User: What surface of the target does this binder cover?

Model: The target is the HTH-type transcriptional regulator CymR, from unclassified Verrucomicrobiota. The 68-residue minibinder covers a mostly helical patch and the short loop within it. All structures and outcomes here are model predictions, so experiments could disagree.

User: Here are the sequences.

Target: MKISTKGHYGLLSLIDVALNQADGPVTLNDIALRQSLSVKYLWQVLNPLKASGFLKTTRGAKGGYVLARQPENITMLDVLTTLEGPISILKCVTQEESCPRVRSCVGRTVWANVNQTIEKVLADTTLAKLLYQQTPTGSGKTTGACQ

Starting binder: DNYFKKFSTKELEEILEELYEIAQDLKDLLAKAAKSGDKKAERQIQEQLEDVFDMRNEVIEVLRERNQ

This is the structural model for those sequences.
């Protein structure tokens, strides 16, 4: 498994919307400026999140993004699966046909258990939990420059 | 490789409307940054406008190819 920059910035964008939507819908331009991201890249990250029902938009001069689900109903597993596809640390864990030894391999059992553990941790980690770990004044700055 | 080829023609037309609104918002922000003399903000906003125009050109390219 490899969590790409797309998954990382997708999460940061959801946090940004959650923290700022109390003052009205959050524009793509404001997120891009706060996170030091190009509008093109950010749009490509946010579009799948909107299509999958994590975000919704409003139109007009005061338009922008808001969360389409409560933060306690948004898990990191759902976000990452939407942006990156299924969690798989090894091909033989999720694609039995990729390894001729898949049915008898003791090592595969270990990696399947690790993969399930990762999925459980991500499923148990909600946007609400991440928001409780941050103060409103620090969220935009601590998330905007990650490499 | 053009990211926008995966969208339908109707979706691309809706995307063009969205890009227009994004560009108008950036132009308003640019005017505010220019009035305040914030040169760093002006450069950042100008770069974002260039991105939006590049996206618009990519969408238009797909639409033109579909009309041939």
């Amino acid at each position: 498994m490899k969590i790409s920059t797309k998954g990382h910035y997708g999460l940061l964008s959801l946090i940004d919307v959650a923290l700022n939507q109390a003052d009205g819908p959050v524009t793509l331009n404001d997120i891009a400026l706060r996170q030091s991201l190009s509008v093109k890249y950010l749009w490509q990250v946010l579009n799948p999140l909107k299509a999958s029902g994590f975000l919704k938009t409003t139109r007009g001069a005061k338009g922008g993004y808001v969360l389409a689900r409560q933060p306690e109903n948004i898990t990191m597993l759902d976000v990452l699966t939407t942006l990156e596809g299924p969690i798989s640390i090894l091909k033989c864990v999720t694609q039995e046909e990729s390894c001729p030894r898949v049915r008898s391999c003791v090592g595969r059992t270990v990696w399947a258990n690790v993969n399930q553990t990762i999925e459980k941790v991500l499923a148990d980690t909600t946007l609400a939990k991440l928001l409780y770990q941050q103060t409103p004044t620090g969220s935009g700055k601590t998330t905007g420059a990650c490499q | 490789d053009n990211y926008f080829k995966k969208f339908s023609t109707k979706e691309l037309e809706e995307i063009l409307e969205e890009l227009y609104e994004i560009a108008q918002d950036l132009k308003d922000l640019l005017a505010k940054a220019a009035k305040s003399g914030d040169k760093k903000a002006e450069r950042q906003i100008q770069e974002q406008l260039e991105d939006v125009f590049d996206m618009r050109n990519e969408v238009i390219e797909v639409l033109r190819e579909r009309n041939q």

In the first round, any binding benefit from K6Q, D25W and D51S?

Model: None, they are a predicted liability, and the starting design remains the incumbent. Originally, binder K6 has no stable contact, D25 grazes target N29, and D51 rests against target K40. Tryptophan may be too bulky near N29, but the variant has no reliable pose to show that.

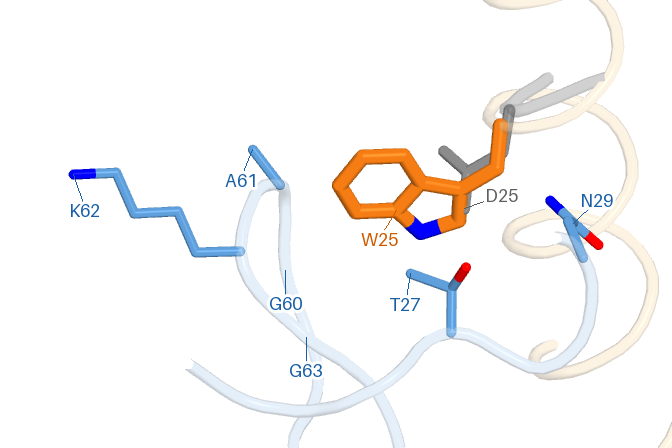
D25W near target N29 and G60, with the old side chain gray, the new one orange and target residues blue. Throughout, dashed lines are the polar contacts of just the one model drawn; the discussion ignores those that don't recur across predictions.

User: Label the I22N, Q48N, M55E variant as gain, loss or neutral.

Model: A large predicted loss, with no dependable pose. In the incumbent, I22 leans on target L28, Q48 hydrogen-bonds to the backbone of target L37 and V39, and M55 lies against target K40 and W43. Two hydrophobic side chains turn polar, and the shorter asparagine may not reach that backbone.

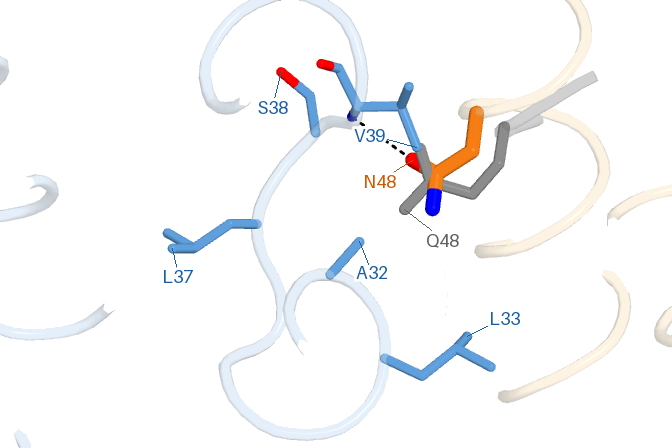
Q48N beside target L37, S38 and V39.

User: Will F7H and E18I let the binder engage the target more strongly?

Model: No, less strongly in the prediction, and its placement becomes uncertain. Binder F7 and E18 both contact target W43, with E18 also hydrogen-bonding to it. Isoleucine's side chain cannot make that bond, and histidine is more polar than phenylalanine, so either could contribute.

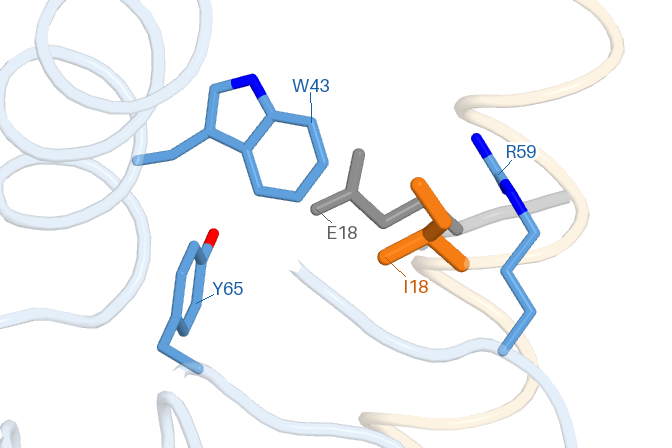
E18I near target W43, R59 and Y65.

User: What do I15M and E58P do to binding?

Model: They are predicted to weaken it greatly, leaving no trustworthy pose. The incumbent's I15 sits against target W43, and E58 forms a salt bridge with target K40. Proline removes that charge and probably disrupts the binder's second helix, though methionine may share the blame.

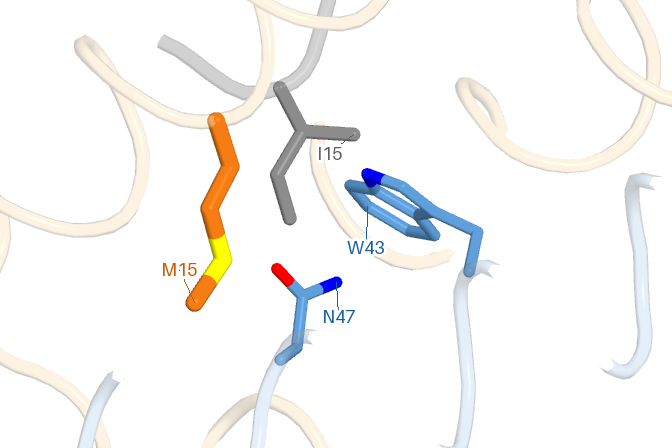
I15M near target W43 and N47.

User: F4N, L26H and E58W: good idea or bad idea for binding?

Model: Bad idea; predicted binding drops sharply and no pose is convincing. Binder F4 contacts target W43, L26 contacts target N29, and E58 pairs with target K40. Losing an aromatic ring, a hydrophobic side chain and a charge together plausibly costs too much.

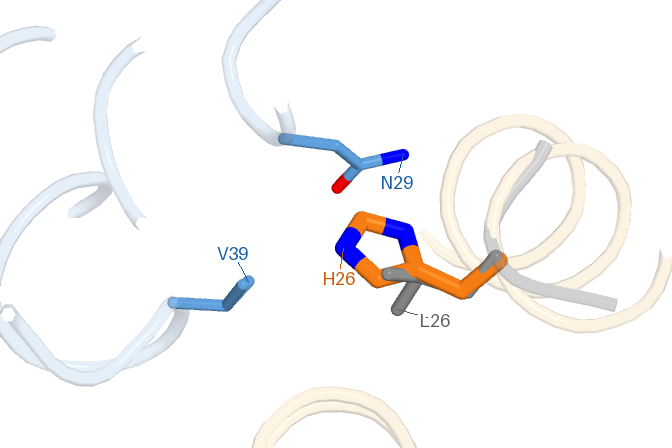
L26H, laid onto the earlier design's pose, near target N29 and V39.

User: Do E21D and D25G undermine what the incumbent already does well?

Model: No, they build on its predicted binding, and this becomes the incumbent. Binder E21 has no lasting contact, whereas the shorter D21 forms a salt bridge with target R59. G25 only brushes target N29, as D25 does. The charge pair may explain the gain, but glycine could also help by making room.

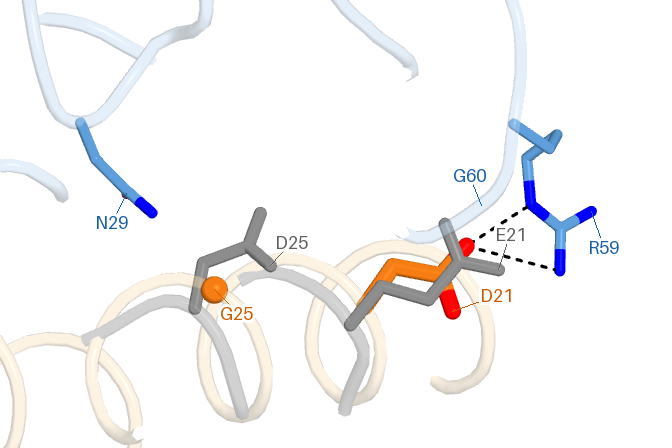
E21D and D25G near target N29, R59 and G60.

User: Any binding benefit from L29F and Q48R?

Model: No benefit and no harm predicted, so the incumbent stays. Binder F29 settles against target N29 and L33, which leucine only skims. R48 keeps the backbone hydrogen bond to target L37, trades the one to V39 for A32, and shifts its packing from S38 toward L33. Gains and losses may cancel.

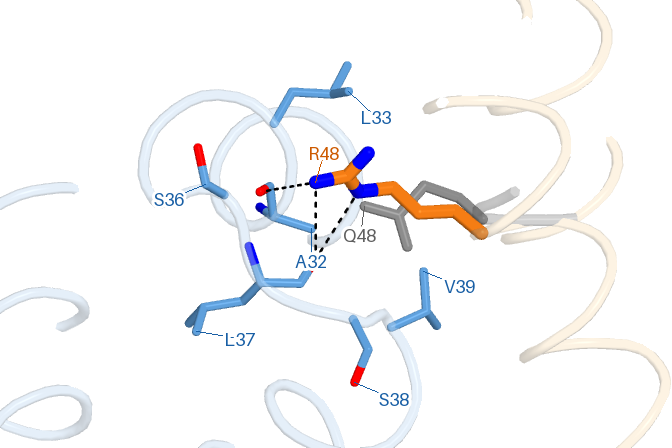
Q48R beside target A32, L33, L37 and V39.

User: Is the D21Q, D51L variant a gain, a loss or neutral?

Model: Neutral in the prediction, and it is not kept. Uncharged Q21 loses the salt bridge to target R59, and binder E17 loses its own. Meanwhile, L51 contacts target S38 and V39 instead of K40, and binder I45 picks up target L33. Added packing may offset the lost charge pairs.

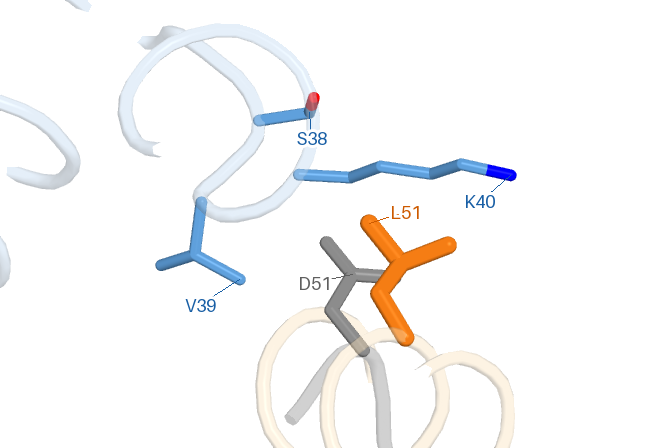
D51L beside target S38, V39 and K40.

User: Will Q44R and E58D make the binder engage more strongly?

Model: Yes, more strongly as modelled, giving a new incumbent. Binder R44 lies against target L33, as the glutamine does. D58 drops the salt bridge to target K40 in this prediction, and binder E18 loses its packing against target W43. These contacts do not explain the gain.

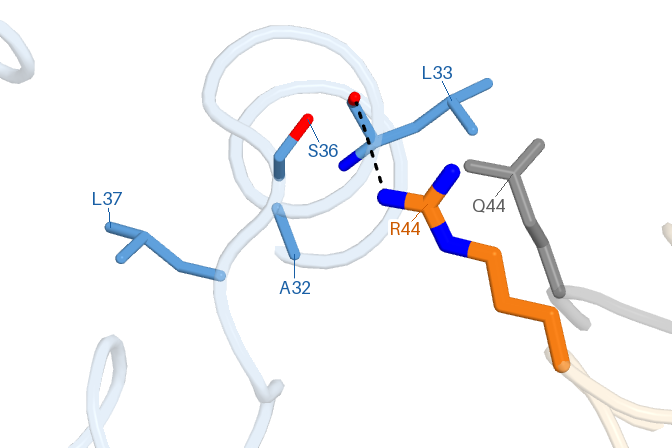
Q44R near target A32, L33 and L37.

User: What do F4H and E18H do to binding?

Model: They severely weaken predicted binding, and the pose is unresolved. In the incumbent, F4 contacts target W43, while E18 hydrogen-bonds to W43 and forms a salt bridge with target K50. Histidine likely replaces neither the hydrophobic ring nor the negative charge well.

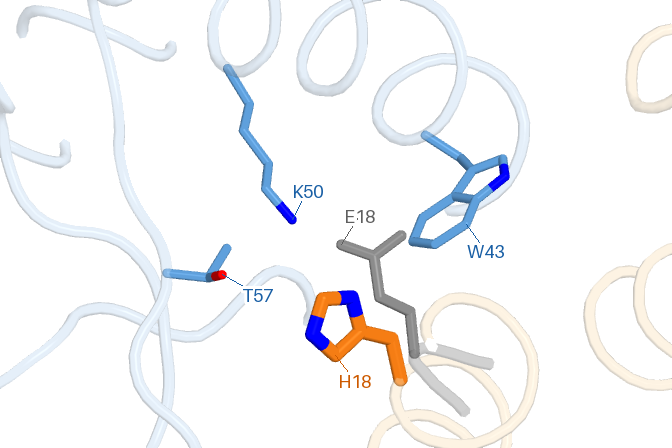
E18H near target W43, K50 and T57.

User: F4Y, G25T and L29V: good idea or bad idea?

Model: Bad idea; computed binding falls steeply, with no credible pose. Binder F4 rests on target W43, while G25 and L29 lightly touch target N29. Threonine and valine branch near the backbone, which may strain the first helix, and tyrosine's hydroxyl may fit poorly by W43.

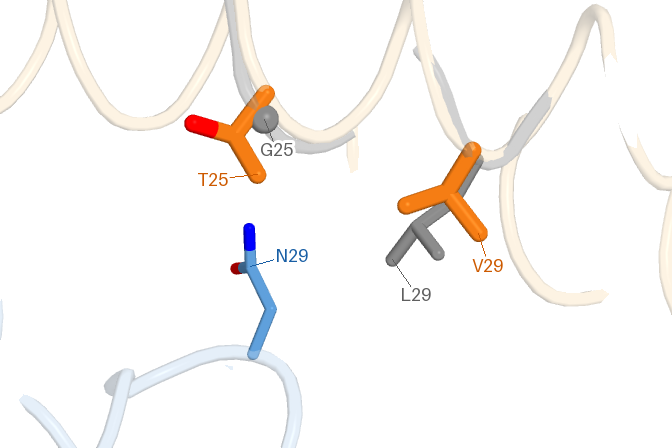
G25T and L29V, laid onto the earlier design's pose, near target N29.

User: Do L29M, D51S and V52A undermine the incumbent's strengths?

Model: No, they improve predicted binding, and this variant takes over. Flexible M29 reaches target L33, where leucine only grazes target N29. S51 hydrogen-bonds to the backbone of target V39 and K40, where aspartate simply leans on K40. A52, like valine, just brushes target V39.

Binder F7 and E18 regain packing with target W43, and I22 reaches target V39, although E18 loses its bridge to target K50 and D21 its packing with target R59. Smaller side chains may let the binder sit closer. D51S also appears in the first round's loss, so its company seems to matter.

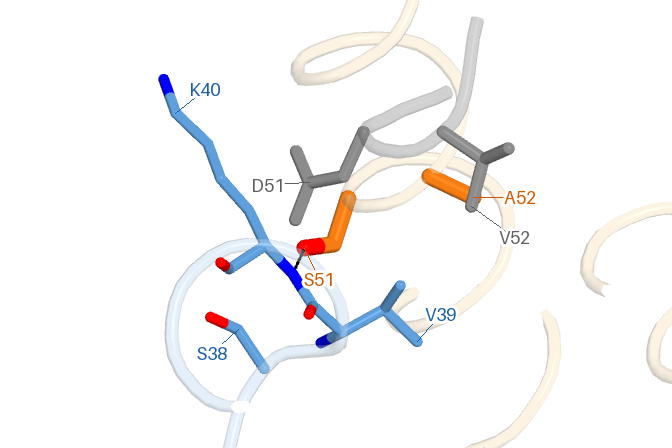
D51S and V52A beside target S38, V39 and K40.

User: Any binding benefit from Y3Q and D54Q?

Model: None, they are a major predicted liability. Binder Y3 covers target W43 and Q44, whereas Q3 only hydrogen-bonds to the latter. Q54 forfeits D54's salt bridge with target K40. Binder I22, R44 and S51 also lose contacts, and a new hydrogen bond from E18 to target Y65 apparently cannot compensate.

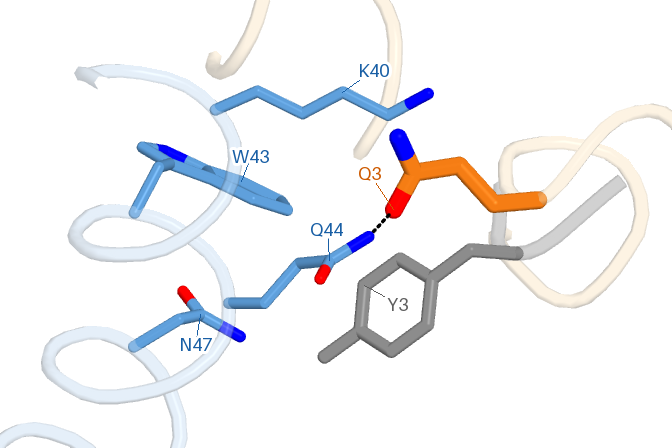
Y3Q near target W43 and Q44.

User: Gain, loss or neutral for E18R, I22H and D54G?

Model: A heavy predicted loss, without a reliable pose. The incumbent's E18 hydrogen-bonds to target W43, I22 nestles against target L28 and V39, and D54 pairs with target K40. Reversing one charge, deleting another and putting a polar ring in a hydrophobic spot could each hurt.

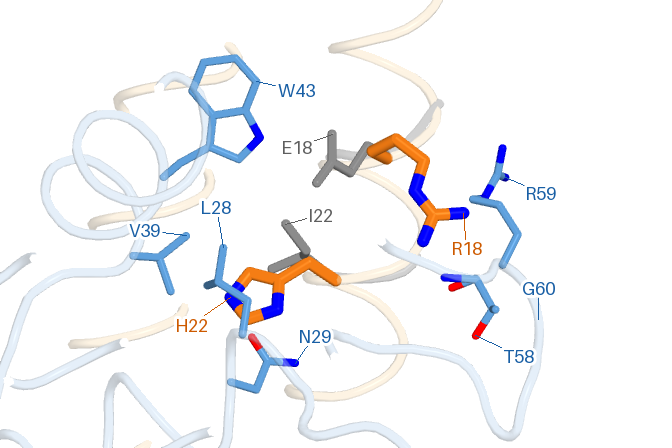
E18R and I22H, laid onto the earlier design's pose, near target L28, V39, W43 and R59.

User: Will I45V and E47N give stronger engagement?

Model: No, predicted binding is about as strong, so the incumbent stands. Binder V45 keeps isoleucine's contact with target L33, suggesting a smaller hydrophobic group suffices. Binder position 47 makes no persistent contact either way.

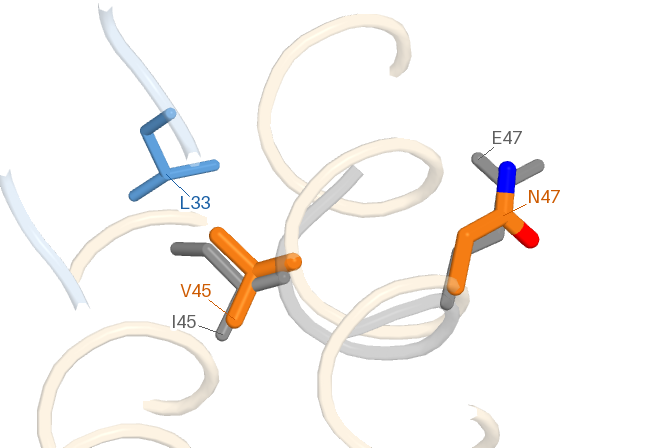
I45V and E47N, with target L33.

User: What do D28E and I60L do to binding?

Model: Nothing notable; predicted binding holds steady, and neither is kept. Both are conservative mutations at binder positions with no stable target contact before or after.

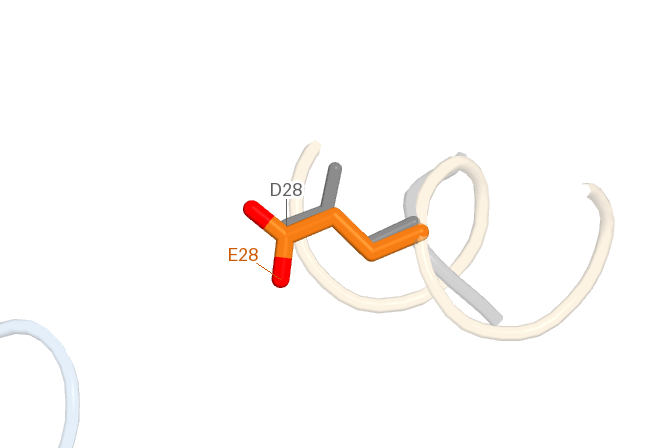
D28E, with no target residue close enough to draw.

User: Q24E, D28E and S36R: good idea or bad idea?

Model: Neither, really; modelled binding holds and the incumbent stays. These first-helix binder positions make no sustained contact in either form, which probably explains why the added charges matter little.

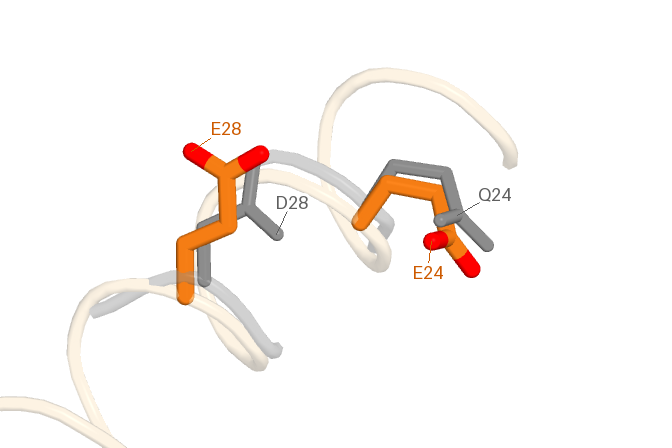
Q24E and D28E, with no target residue close enough to draw.

User: Which design comes out best?

Model: The one carrying E21D, D25G, L29M, Q44R, D51S, V52A and E58D. It is predicted to bind far better than the start, with a confidently modelled interface.

Final binder: DNYFKKFSTKELEEILEELYDIAQGLKDMLAKAAKSGDKKAERRIQEQLESAFDMRNDVIEVLRERNQ

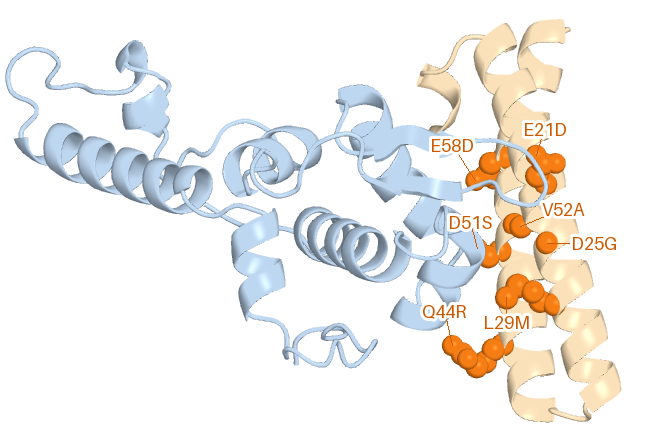
The final complex, with the target pale blue, the binder pale orange and side chains that differ from the start as orange spheres.

User: So what does this target want from a binder?

Model: The predictions favor surrounding target W43 with aromatic Y3, F4 and F7, hydrophobic I15 and M55, and hydrogen-bonding E18. They favor hydrophobic I22 against target L28 and V39, L26 against target N29, and M29 and I45 against target L33.

Exposed target backbone suits hydrogen-bond donors: binder Q48 reaches L37 and V39, S51 reaches V39 and K40, and in the final model R44 reaches L33. Target K40 suits acidic partners, with both D54 and D58 bridging to it in that model. Small residues at binder positions 25 and 52 accompany gains.

The predictions disfavor polar replacements around target W43 or at binder I22, losing the acid at binder position 18 or 54, larger residues in place of G25, and proline in the second helix. Every round combines mutations, so these individual preferences remain inferences.